The site on this archaeal thioredoxin posed a mixed chemical problem. Much of it lay in loops, where nonpolar side chains sat beside exposed backbone groups, so a binder had to cover a greasy surface while accommodating polar atoms. All structures and binding effects described here were computed, not measured, and may be mistaken.

Target sequence: MMEELTEREEVISSPITVTDSSFDGVIAKYPLVVIDCWATWCAPCRMIAPTIDAMAKDYAGRIVFGKLNVDENPIISRRYRIMSIPTLLIFKDGRLVDQIVGAVPREIIEQTLRRYM

Starting minibinder, 94 residues: SAAAERRRRLEFYRRTLENMRRWLRRDGKLPGAREFYRALLEEEFRVIAGFLREIDPEAFRRARRLTRRFERTGDRDAGLDEGLALLDEVLRRQ

The binder met the target mainly through helices 1 and 2. Each mutant was made from, and compared with, the running best, initially the starting design.

E5A/E11R replaced two helix 1 glutamates, neither in steady contact with the target. Predicted affinity decreased. The new residues made no steady contact either, although elsewhere binder Asn19 lost target Gly102 and binder Glu43 gained a salt bridge to target Arg46. These shifts did not clearly explain the result.

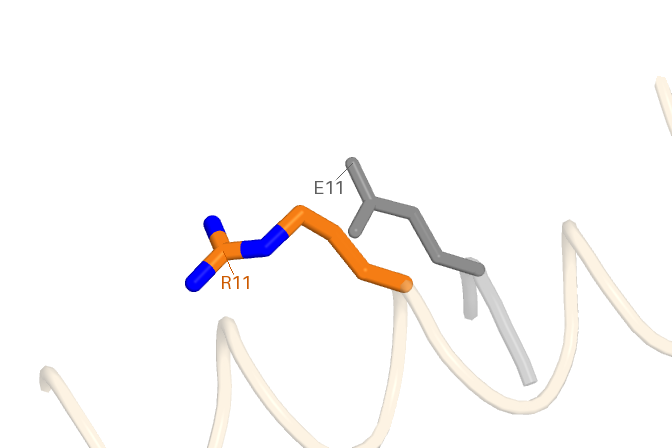
Binder replacement E11R, with no target residue near enough to draw; close-ups show the old side chain in gray, the new in orange and target residues in blue. Each close-up shows one of several predicted models, with close polar atoms joined by dashes; the description keeps to bonds found in a majority of the models.

E43F changed a helix 2 glutamate that only grazed target Ala43. The mutant scored far below the running best, and no reliable binding arrangement emerged. A bulky, uncharged ring may have been a poor neighbor for target Arg46.

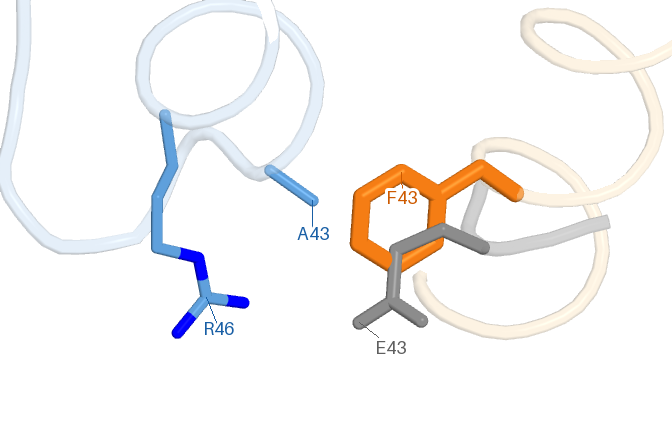
E43F beside target Ala43 and Arg46.

Y37A removed a helix 2 tyrosine that hydrogen-bonded to the backbone of target Ala103 and rested on Pro105. The predicted effect was negative. Alanine kept neither contact, and binder Trp23 lost its hydrogen bond to the backbone of target Val101, suggesting that the tyrosine also helped seat its neighbors.

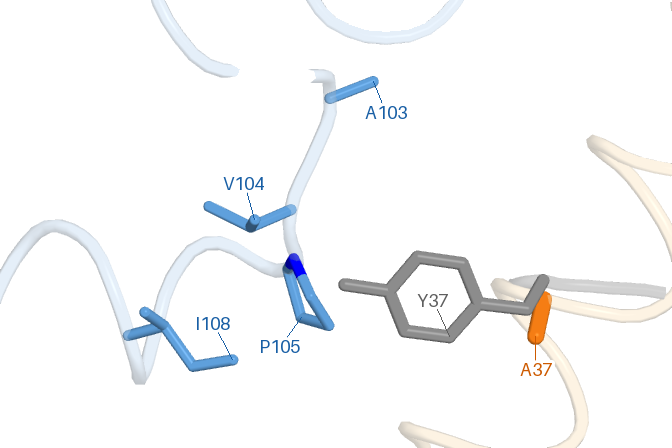
Y37A with target Ala103, Val104, Pro105 and Ile108.

F36I altered the helix 2 phenylalanine lying across target Ala103, Val104 and Pro105. Predicted affinity decreased sharply, and the binder could not be placed with confidence. The shorter, branched isoleucine probably could not cover this loop as the flat ring had.

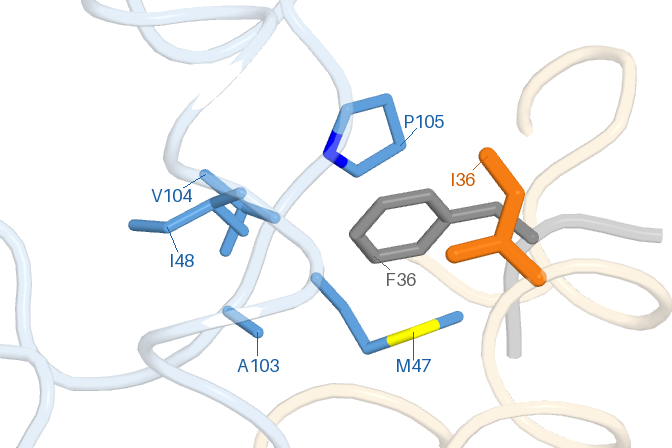
F36I among target Met47, Ile48, Ala103, Val104 and Pro105.

Y37M put methionine in place of the tyrosine contacting target Ala103 and Pro105. It scored far below the running best, with no dependable model of the complex. Methionine has neither ring nor hydroxyl, so nonpolar bulk alone appeared insufficient.

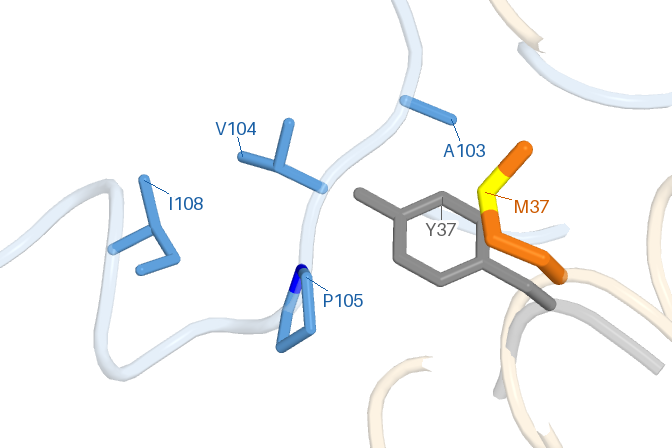
Y37M near target Ala103 and Pro105.

L40N exchanged a helix 2 leucine nestled against target Pro44 and Met47. Predicted affinity decreased. Asparagine still reached both, but binder Tyr37 lost its backbone hydrogen bond to target Ala103. A polar amide was probably ill suited to this nonpolar patch.

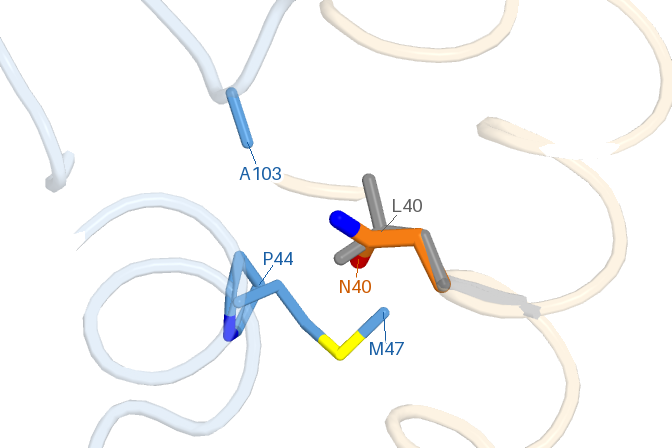
L40N with target Pro44, Met47 and Ala103.

N19T/Y37L changed both helices. Binder Asn19 had hydrogen-bonded to target Ser84 and touched Val101 and Gly102, while binder Tyr37 had engaged target Ala103 and Pro105. The predicted effect was strongly negative, and the binding mode became uncertain. Lost hydrogen bonds were a plausible cause, but this mutant could not separate the two replacements.

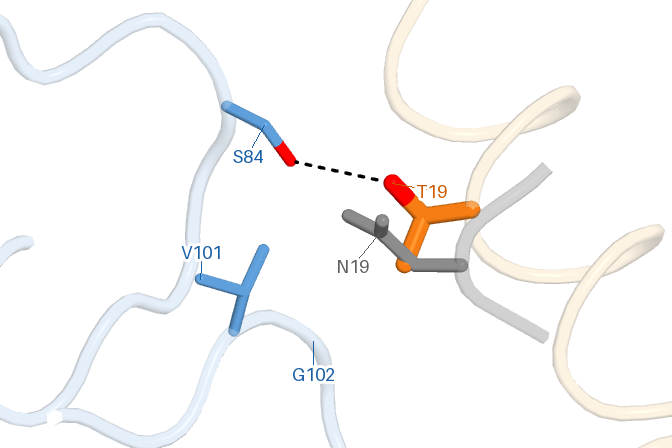
N19T beside target Ser84, Val101 and Gly102.

N19Y enlarged the same helix 1 asparagine, the partner of target Ser84. This mutant scored below the running best. Tyrosine lay against target Ser84 and Val101 without the hydrogen bond, and the bond from binder Tyr37 to target Ala103 also disappeared. A compact polar group seemed to fit better here.

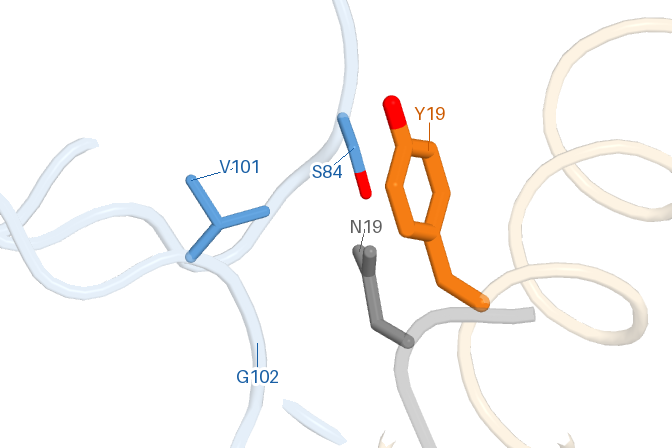
N19Y beside target Ser84, Val101 and Gly102.

Y37L alone replaced the tyrosine on target Ala103 and Pro105. Predicted affinity decreased greatly. Leucine made no steady contact, and binder Trp23 lost target Ile100. A large loss therefore did not require N19T. All three substitutes for Tyr37 lacked its ring and hydroxyl, though the contacts did not explain why alanine cost least.

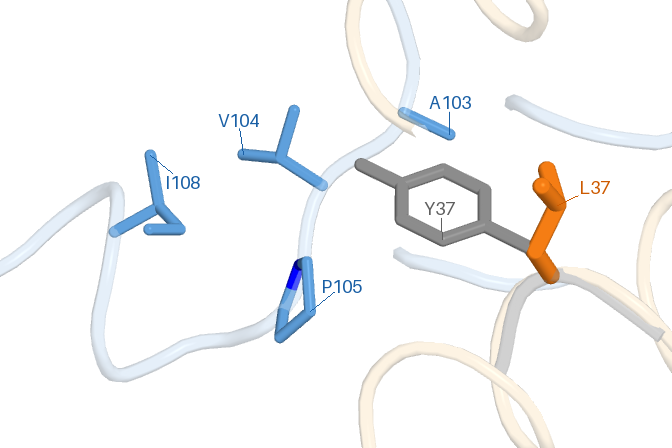
Y37L near target Ala103 and Pro105.

F12V shortened a helix 1 phenylalanine that leaned on target Trp41 and Ile85. The predicted effect was negative. Valine retained only Trp41, probably lacking the reach to span both. A new salt bridge between binder Arg8 and target Asp71 was among several gains that did not compensate.

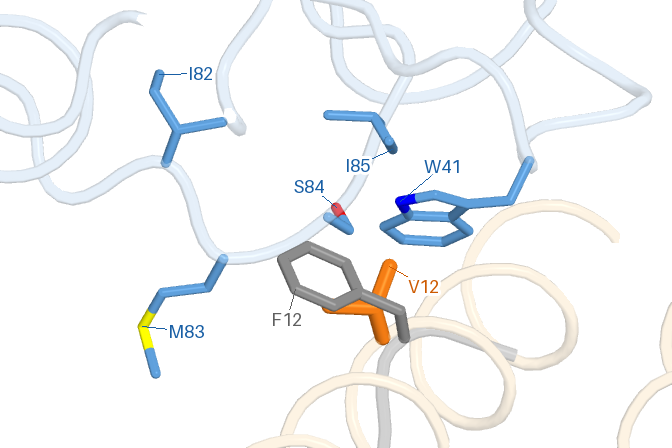
F12V with target Trp41 and the loop from Ile82 to Ile85.

D27F replaced a helix 1 aspartate that sat against target Ile108. Predicted affinity increased, and this mutant became the running best. Phenylalanine kept that contact, while binder Tyr37 added packing against target Ala103. A nonpolar ring likely suited the isoleucine better than a carboxylate, which is costly to shield from water.

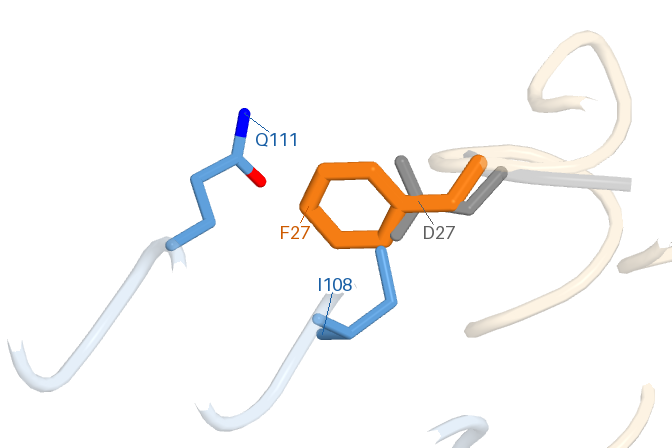
D27F beside target Ile108 and Gln111.

F12L/D81A changed binder Phe12, which now touched target Trp41, Cys42 and Ile85, and a helix 4 aspartate with no steady target contact. The pair scored far below the running best. Leucine reached only Trp41, and the alanine remained out of contact. The lost packing resembled that of F12V, but D81A could also have contributed.

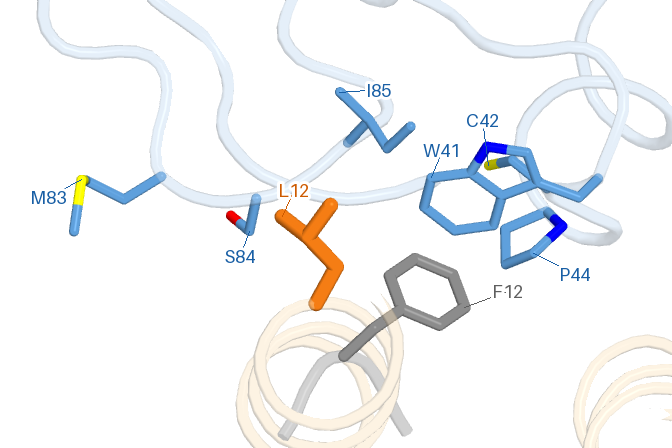
F12L among target Trp41, Cys42, Pro44 and Ile85.

L40K introduced lysine where leucine contacted target Pro44, Met47 and Ala103. The predicted effect was large and negative, and no convincing complex was obtained. Together with L40N, this suggested that the patch disfavored a polar group and tolerated a positive charge still less.

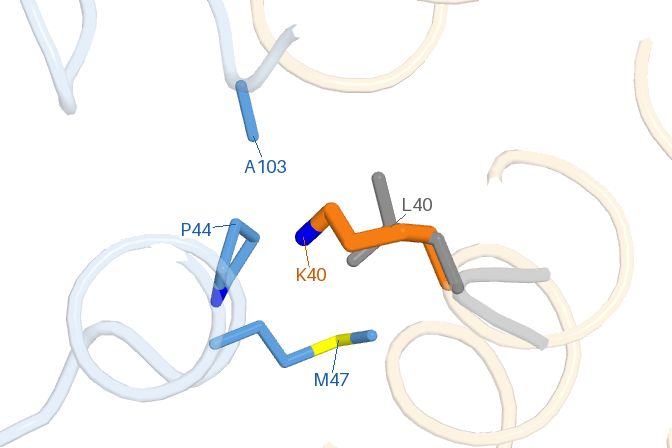
L40K with target Pro44, Met47 and Ala103.

W23R replaced the helix 1 tryptophan that covered target Ile100, Val104 and Ile108 and hydrogen-bonded to the Val101 backbone. Predicted affinity decreased steeply. Arginine preserved the hydrogen bond and the Val104 contact but lost both isoleucines, implying that the bond was not enough without the broad nonpolar ring.

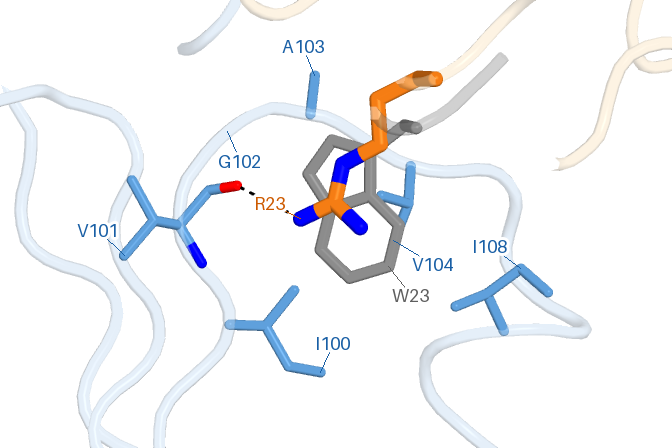
W23R among target Ile100, Val101, Val104 and Ile108.

N19Y/W23I altered two helix 1 residues that hydrogen-bonded to target Ser84 and Val101, respectively. The mutant scored far below the running best. Both bonds vanished, leaving tyrosine against target Ser84 and Val101, and isoleucine against target Gly102 and Val104. The loss exceeded that of N19Y alone, consistent with a role for the tryptophan, although the parent designs differed.

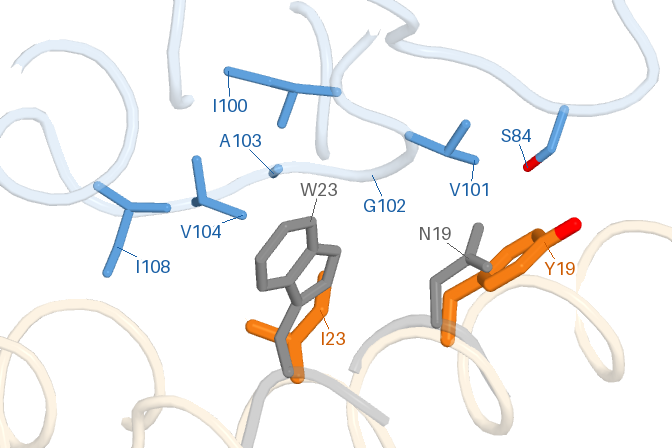
N19Y/W23I with target Ser84, Ile100, Val101, Gly102, Val104 and Ile108.

V47A trimmed a helix 2 valine in marginal contact with target Ala43. It scored above the running best and was carried forward with D27F. Alanine still only brushed Ala43. Elsewhere, binder Arg15 met target Ser84, and binder Arg8 formed a salt bridge with target Asp71, although binder Glu5 brought a like charge near that aspartate. The smaller side chain may have let the helices settle differently.

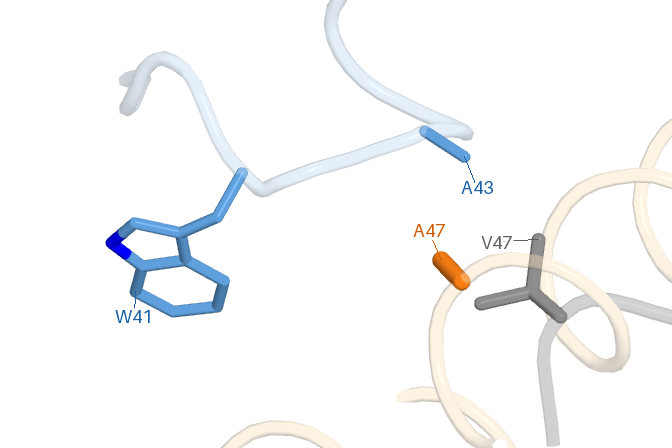
V47A near target Trp41 and Ala43.

T16S/M20A reduced two helix 1 side chains: a threonine that skimmed target Pro44 and Ile85, and a methionine resting on Pro44. The predicted effect was positive, and both replacements were kept. Serine lightly touched target Pro44 and Ser84, alanine made no steady contact, and target Met47 now met binder Phe36 instead of binder Glu43. Relief of crowding was a possible reason, but neither replacement could be credited separately.

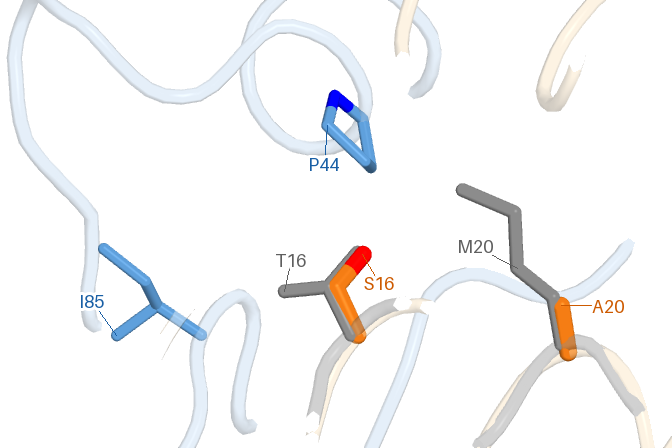
T16S/M20A beside target Pro44 and Ile85.

The best design overall carried T16S/M20A/D27F/V47A and scored far above the starting design, with a confidently predicted interface.

Its sequence: SAAAERRRRLEFYRRSLENARRWLRRFGKLPGAREFYRALLEEEFRAIAGFLREIDPEAFRRARRLTRRFERTGDRDAGLDEGLALLDEVLRRQ

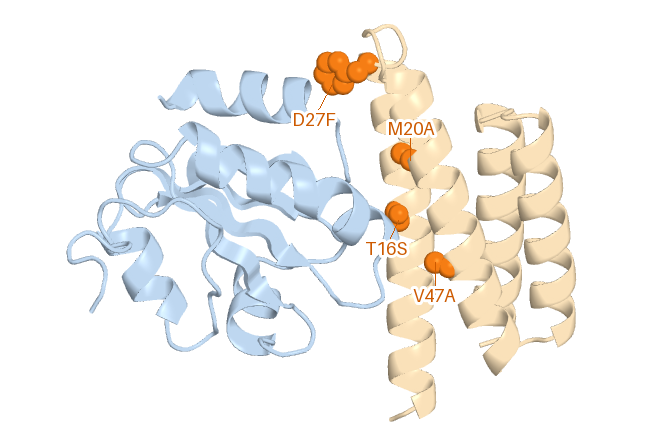
The final complex, with the target in pale blue, the binder in pale orange and the side chains of T16S/M20A/D27F/V47A as orange spheres.

Overall, the predictions favored aromatic coverage of the target's nonpolar surface, combined with well-placed hydrogen bonds. On binder helix 1, this meant Phe12 spanning target Trp41 and Ile85, a compact Asn19 bonding to target Ser84, Trp23 covering target Ile100, Val104 and Ile108 while bonding to the Val101 backbone, and Phe27 against target Ile108. On binder helix 2, it meant Phe36 and Tyr37 over the target loop from Ala103 to Pro105, with the tyrosine bonding to its backbone, and a nonpolar Leu40 on target Pro44 and Met47. Small side chains were favored at binder position 47 and, as a pair, at 16 and 20. The predictions disfavored trading the interface rings for nonaromatic side chains, placing polar or charged groups at binder position 40, and adding bulky rings at 19 or 43.